Side-chain replacements in an antibody Fv against fibrinogen-like protein A

The target was fibrinogen-like protein A, or possibly one domain of it: MAEDGDLTVSTGSDYPRDCSEVRDYLMKFSSRFYTMKSGVYLIQPDDALEPFRVFCNNSIDGGGWTVIQRRVDGSVDFFRKWYDYKHGFGFLNGEFWLGNDKISLDESKEI

The starting Fv, numbered sequentially along each chain, was: VH: EVQLQQSGPELVKPGASVKISCKASGYNFKYLNMNWMKQSPEKSLEWIGEIPTFVVDPTDNQKFKAKATLTVDKSSSTAYMQLKSLTSEDSAVYYCARVKLRYWGQGTSVTVSS VL: DIVLTQSPASLAVSLGQRATISCRASESLLRRGKNLLQWYQQKPGQPPKVLIYAASKLHSGVPARFSGSGSGTDFSLNIHPVEEDDIAMYFCQQSASDVLTFGGGTKLEIK

Predicted starting complex, target first:
């Protein structure tokens, strides 16, 4: 009964650092197995001032993957200026670009 | 050893609200993750919900969406469940539990009487 | 929601004999090679205590006379030999979906 409370891979933060830590938490502590459920989670990498939302892909290659870009149906315009690519655009449940600032902070596995 | 200590019995009138507490002890928790269950004498156990701190759009039991509000206070390692607009059908024992329902609180009896 | 149907609702067994409690799920509980079904014992005035997880794995400190079996949709809890301390309610519970559900319970009595 000893190891359940010390998922402290990120000191001082209330949030997992990346999608890999999200996966580890779900496997260890969630009463619902989640079956490696992909979805939107809050993470805070060590250098991030605030937590931010990411889409974690947990259905591929053991899970824990941060999705940087997704194209589905063309509903989001990807003809954008540098500022939009820096900050991100679109919708995490659809088409999006995560944002270069967030990509540079996130050390999760890439897809 | 992980222990969950719940607040004491509640006797309340119809239409009132109650707030049940569940304090976790035994070590510091980075993520205070807690489940809540309802058990009435004539029904099996019903899961109300699970409150994690970083899951966006967590799925809870829709049956209890309007009845129960789950919160946590990480500084005191205490989870709360508020039940509102109480009726006699809400009379039950309520449990908190964590770590895949391995550790359960002692239960809080709520009695709603006119 | 996944419906769990326990049978029988009540069971009277002589000391030293075998008690078998059935749990049937409305859909498969098999996820990534694991059957996500738990068994609990509840004595009057006490919270449930876990006996079995993952359908057949004995929780720490639980006597070996308790065993679980089954896969997919059909599961059983077996108690042999039955002792007086086993008078309790027994519940199955699934963690294979986002909404946790419990079986209706089985009351075990000594004949």
């Amino acid at each position: 009964m000893a190891e359940d409370g010390d998922l402290t891979v990120s000191t001082g933060s209330d949030y997992p650092r990346d999608c890999s830590e999200v996966r580890d938490y779900l496997m260890k502590f969630s009463s619902r197995f989640y079956t490696m459920k992909s979805g939107v989670y809050l993470i805070q990498p060590d250098d991030a001032l605030e937590p931010f939302r990411v889409f974690c892909n947990n259905s591929i290659d053991g899970g824990g993957w941060t999705v940087i870009q997704r194209r589905v149906d063309g509903s989001v315009d990807f003809f954008r200026k540098w500022y939009d690519y820096k900050h991100g655009f679109g919708f995490l449940n659809g088409e999006f670009w995560l944002g270069n600032d967030k990509i540079s902070l996130d050390e999760s596995k890439e897809i | 050893e992980v222990q969950l200590q719940q607040s004491g019995p509640e006797l309340v009138k119809p239409g009132a609200s109650v707030k049940i507490s569940c304090k976790a002890s035994g070590y510091n928790f980075k993520y205070l993750n807690m489940n809540w269950m309802k058990q009435s004498p004539e029904k099996s156990l019903e899961w109300i919900g699970e409150i994690p701190t970083f899951v966006v759009d967590p799925t809870d039991n829709q049956k209890f969406k309007a009845k129960a509000t789950l919160t946590v206070d990480k500084s005191s390692s205490t989870a709360y469940m508020q039940l509102k607009s109480l009726t006699s059908e809400d009379s039950a024992v309520y449990y908190c539990a964590r770590v895949k329902l391995r550790y359960w609180g002692q239960g809080t009896s709520v009695t709603v009487s006119s | 929601d996944i419906v769990l149907t326990q049978s029988p609702a009540s069971l009277a067994v002589s000391l030293g004999q075998r008690a078998t409690i059935s749990c049937r799920a409305s859909e498969s509980l098999l996820r990534r090679g694991k059957n996500l079904l738990q068994w609990y014992q509840q004595k009057p005035g006490q919270p449930p205590k876990v006996l079995i997880y993952a359908a057949s794995k004995l929780h720490s400190g639980v006597p070996a006379r308790f065993s679980g079996s089954g896969s997919g949709t059909d599961f059983s809890l077996n108690i042999h030999p039955v002792e007086e301390d086993d008078i309790a309610m027994y519940f199955c519970q699934q963690s294979a979906s986002d909404v946790l559900t419990f079986g209706g319970g089985t009351k075990l009595e000594i004949k």

Nothing was tested at the bench, so every structure and every change in binding is a model's prediction.

The first mutant changed VH F to M at position 54 and K to V at position 100. F54 had lain against the target's Y15, P16, V22, Y25 and Y41, while K100 hydrogen-bonded to the target's M27 backbone. Predicted binding was weaker, and no reliable pose emerged. Losing either the ring or the long polar side chain could have been responsible.

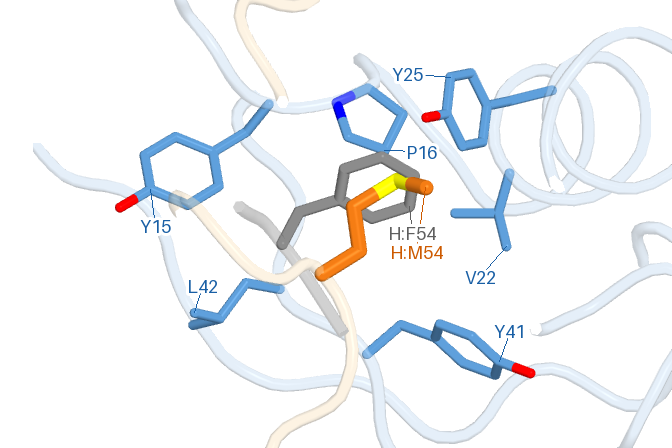
VH F to M at position 54 near the target's Y15, P16, Y25 and Y41, with the old side chain gray, the new one orange and target residues blue. The close-ups each come from a single predicted structure, whose polar contacts are dashed; the text goes by what most predictions agree on, which may be fewer bonds.

Next came VH E to G at position 50 and L to Q at 101, with VL R to Q at 31. E50 had hydrogen-bonded to the target's S30 and S31 and formed a salt bridge with its R32. L101 touched target S31, and VL R31 had no lasting contact. Predicted binding weakened, with no dependable pose. Glycine could supply none of the carboxylate's interactions, a plausible cause.

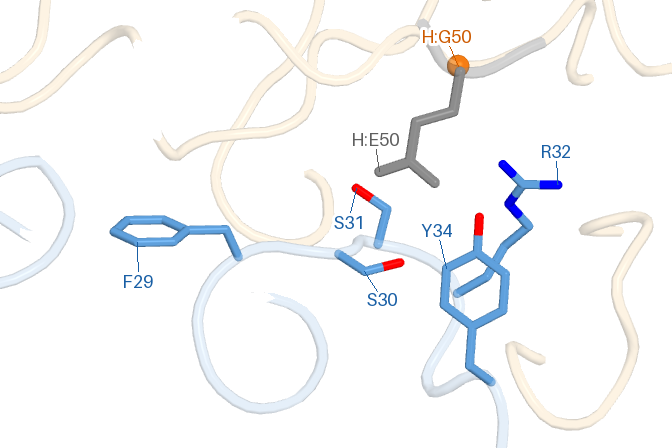
VH E to G at position 50, overlaid on the earlier pose, near target S30, S31 and R32.

Another mutant combined VH Y to M at position 27, VH F to Y at 54 and VL R to Y at 31. Only F54, in its hydrophobic patch, had steadily touched the target. Predicted binding was essentially unchanged, and the baseline stayed. Y54 kept target Y15, P16 and Y25, suggesting that another ring was tolerable, while VH M27 reached target D4 and VL Y31 reached target Y34.

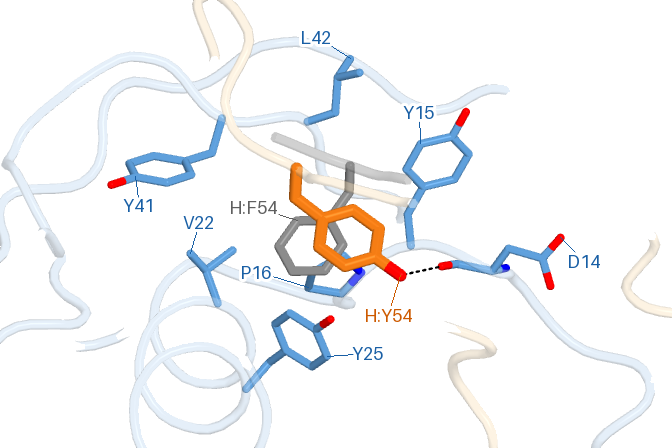
VH F to Y at position 54 beside target Y15, P16 and Y25.

VH then received N to T at position 28, K to R at 30 and T to I at 53. N28 had made no steady contact, and the other two only grazed the target around Y15. Predicted binding was stronger, and this became the baseline. In a shifted pose, R30 hydrogen-bonded to the backbone of target S13 and Y15 and formed a salt bridge with E21, despite the target's positive R17 nearby. Arginine's multiple hydrogen-bond donors probably helped, though its effect was not isolated.

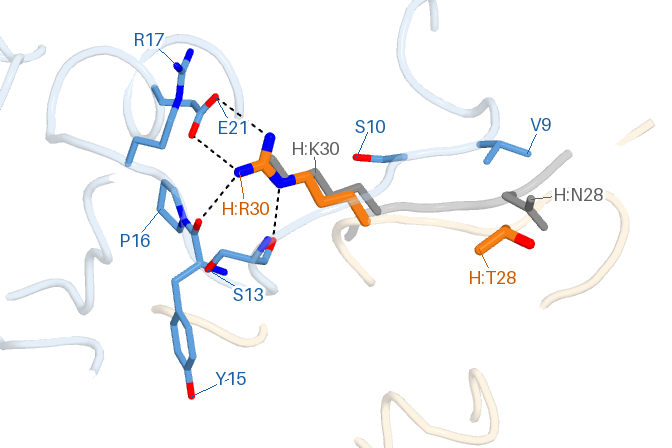
VH K to R at position 30 and N to T at 28, with target S13, Y15, R17 and E21.

The following mutant paired VH V to N at position 99 with VL D to E at 98. V99 had rested on target F29, and D98 brushed target R32 and T35. The model predicted much weaker binding and gave no trustworthy pose. A polar amide may have been a poor partner for the phenyl ring.

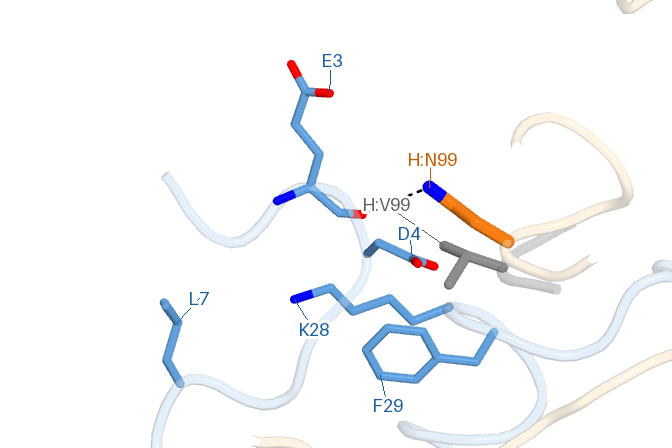
VH V to N at position 99 near target K28 and F29.

VH R to D at position 30 was tried with VL Y to D at 53. R30 had held the target's backbone and E21, whereas Y53 had no steady contact. Predicted binding fell sharply, leaving the pose uncertain. Aspartate could not donate those hydrogen bonds and probably faced repulsion from the target's acids.

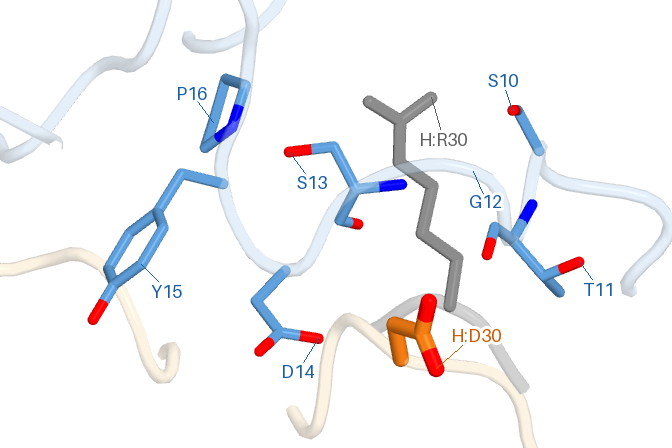
VH R to D at position 30 near target S13, D14 and Y15.

Three leucines were replaced together: VH L to T at position 32, VH L to F at 101 and VL L to F at 100. The first had skimmed target Y25, the second skimmed target S31, and the third sat firmly against that serine. Much weaker binding was predicted, without a credible pose. The added rings may have crowded the serine.

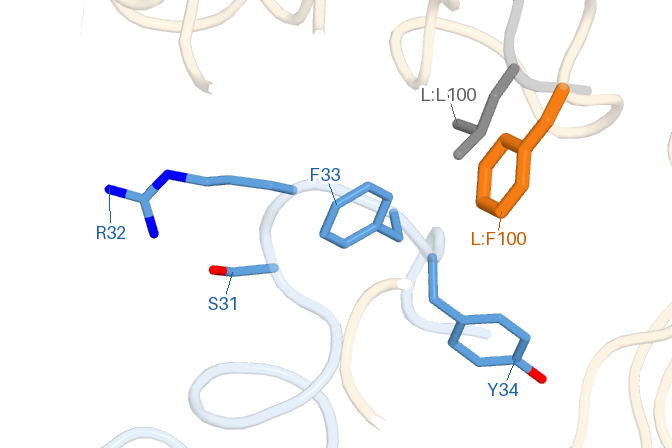
VL L to F at position 100 near target S31 and R32.

Then came VH F to Y at position 29 and Y to F at 31. F29 had just reached target L7, while Y31 lay on target P16 and Y25 and hydrogen-bonded to E21. This pair strengthened predicted binding and was carried forward. F31 covered target D14, Y15, P16 and Y25, while Y29 grazed target S10. Broader ring packing may have outweighed the lost hydrogen bond.

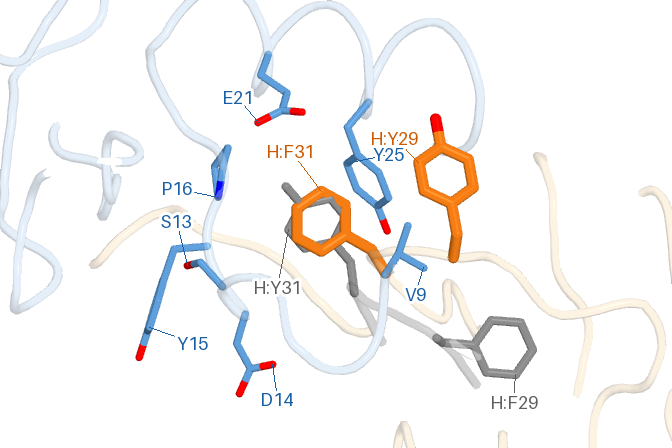
VH Y to F at position 31 and F to Y at 29, with target D14, Y15, P16 and Y25.

On this baseline, VH V to N at position 99 and VL D to E at 98 were tried again. V99 still lay on target F29, and D98 now hydrogen-bonded to target R32 and T35. Predicted binding came out weaker. N99 hardly reached the ring, and E98 lost the bond to T35, so either replacement could have contributed.

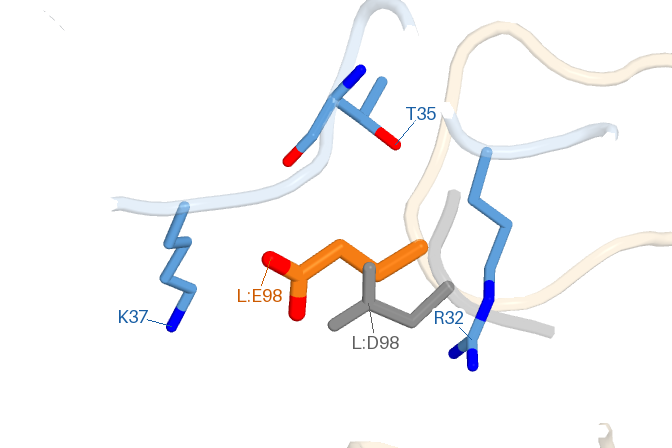
VL D to E at position 98 beside target R32, T35 and K37.

The next replacements were VH V to P at position 55 and VL L to E at 36. These residues had rested on the target's Y41 and Y34, respectively. Predicted binding was far weaker, with no settled pose. Proline may have distorted its loop, and glutamate put a charge where a hydrophobic contact had been.

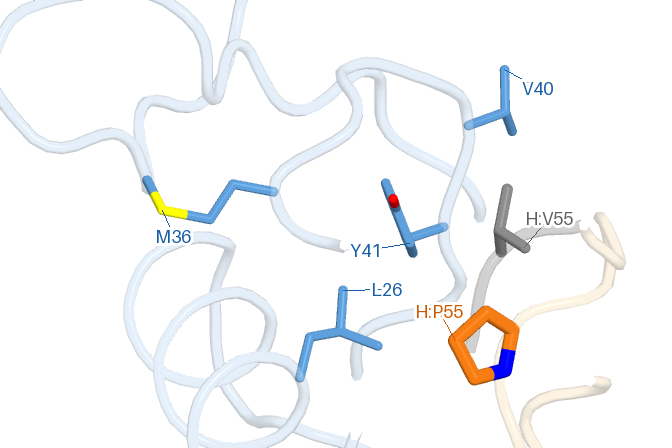
VH V to P at position 55 near target V40 and Y41.

A further mutant carried VH Y to S at position 27, VH V to I at 56 and VL S to F at 97. Y27 had contacted target L7, V56 lay against target V40, Y41 and R53, and S97 brushed target R32 and T35. The prediction was for weaker binding. I56 kept a backbone hydrogen bond to target V40 but traded R53 for L42, and S27 lost contact. Hydrogen bonds also disappeared elsewhere, so the cause was unclear.

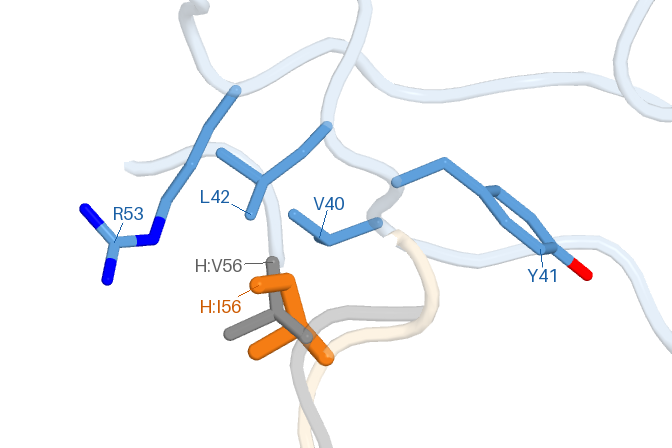
VH V to I at position 56 beside target V40, Y41, L42 and R53.

VH F to W at position 31 was combined with VH V to T at 55. F31 had spanned target D14 through P16 and Y25, and V55 touched target Y41. Predicted binding dropped steeply, and the pose was unresolved. Tryptophan may have been too bulky, or threonine too polar.

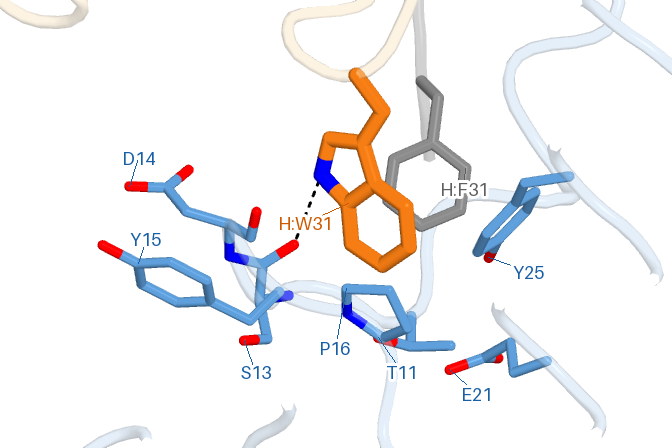
VH F to W at position 31 near target D14, Y15, P16 and Y25.

In the next mutant, VH took R to V at position 30 and I to Y at 53. R30 had bonded to target Y15 and E21, while I53 touched target R32 and M36. Weaker binding was predicted. The pose moved, and Y53 gained a hydrogen bond to the target's D14 backbone, but V30 only grazed target V9. The new bond apparently did not compensate for the arginine.

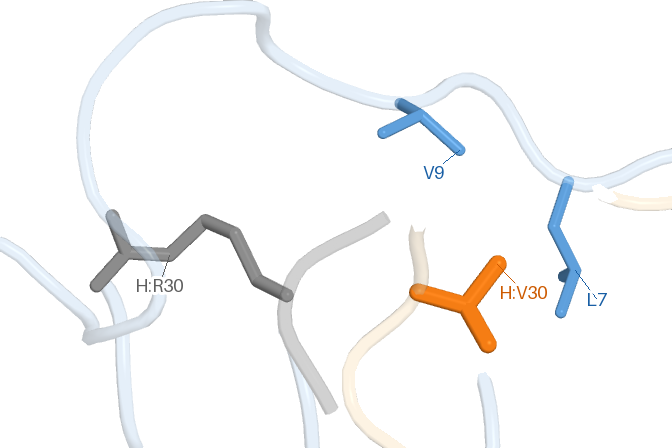
VH R to V at position 30, with the old binder overlaid on the new pose, near target L7 and V9.

VH I to G at position 53 then accompanied VL R to E at 32 and K to E at 34. I53 had lain on target R32 and M36, and both VL residues on target Y34. Predicted binding was much weaker. In an altered pose, G53 scarcely met the target, E32 touched target F33, and E34 had no stable contact. Lost packing or the combined charge reversals may have been costly.

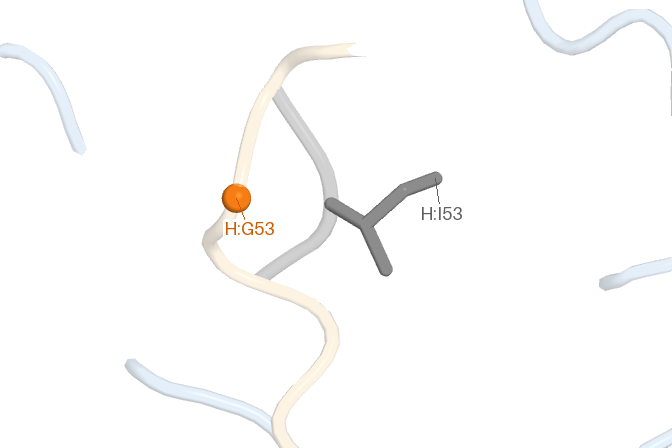
VH I to G at position 53, with the old binder overlaid on the new pose and no target residue close enough to draw.

Another combination was VH N to S at position 33, VH P to L at 52 and VL K to E at 34. N33 and P52 had both touched and hydrogen-bonded to target Y25, while K34 lay on target Y34. Here predicted binding grew stronger, giving a new baseline. The pose shifted, L52 settled on target F29 and S30, and VH R30 switched its salt bridge to target D14. The small S33 may have left room for leucine. E34 again lacked steady contact, so it was evidently tolerable in this setting.

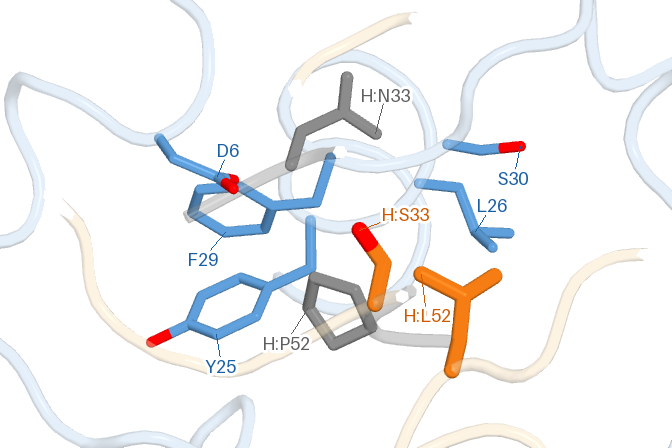
VH P to L at position 52 and N to S at 33, with target Y25, F29 and S30.

VH R to L at position 30 was paired with VH S to R at 33. R30 had bonded to target S13 and D14, and S33 lightly touched target F29. Predicted binding weakened greatly. R33 gained a salt bridge to target D6 and contact with F29, but VH L32 and L52 both lost that ring, and L30 merely rested on target S10. Displaced packing and the missing arginine at 30 probably outweighed the new bridge.

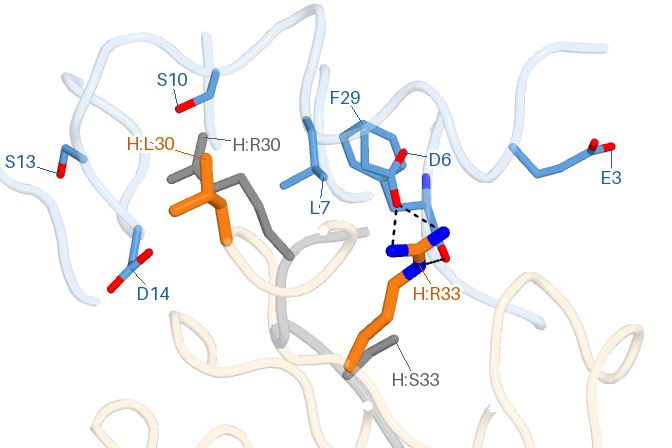
VH R to L at position 30 and S to R at 33, with target D6, S10, D14 and F29.

The best design overall was the baseline that introduced VH L52. Its predicted binding was far stronger than the start's, although the modelled interface was only moderately certain. Its sequence was: VH: EVQLQQSGPELVKPGASVKISCKASGYTYRFLSMNWMKQSPEKSLEWIGEILIFVVDPTDNQKFKAKATLTVDKSSSTAYMQLKSLTSEDSAVYYCARVKLRYWGQGTSVTVSS VL: DIVLTQSPASLAVSLGQRATISCRASESLLRRGENLLQWYQQKPGQPPKVLIYAASKLHSGVPARFSGSGSGTDFSLNIHPVEEDDIAMYFCQQSASDVLTFGGGTKLEIK

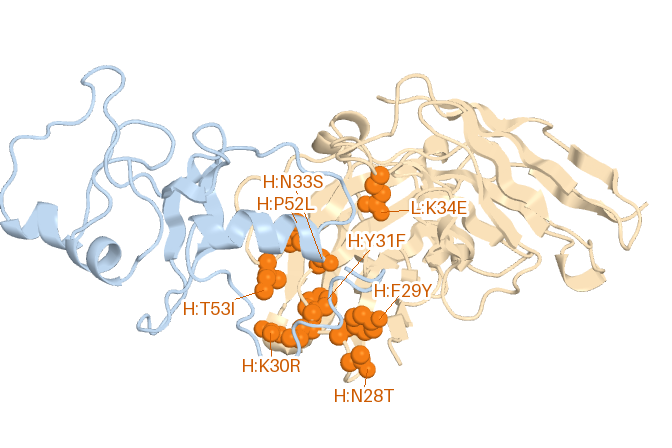
The whole final complex, with the target pale blue, the binder pale orange and side chains that differ from the start shown as orange spheres.

Since replacements always came in groups, the lessons for single positions remained inferences. The predictions favored arginine at VH 30, facing the target's acids and exposed backbone, and glutamate at VH 50, meeting target S30, S31 and R32. They favored hydrophobic packing through leucines at VH 32 and 52 on target F29, isoleucine at VH 53 near target Y15, an aromatic ring at VH 54 on target P16 and Y25, and valines at VH 55 and 56 along the target's V40 and Y41 strand. VH K100 supplied backbone hydrogen bonds, while leucines at VL 36 and 100 covered the target's S31 to F33 loop.

The predictions also favored phenylalanine at VH 31 and a small residue at VH 33. They argued against giving up the charges at VH 30 and 50, putting polar residues at VH 55 or 99, and adding bulk at VH 31, VH 33 or VL 100.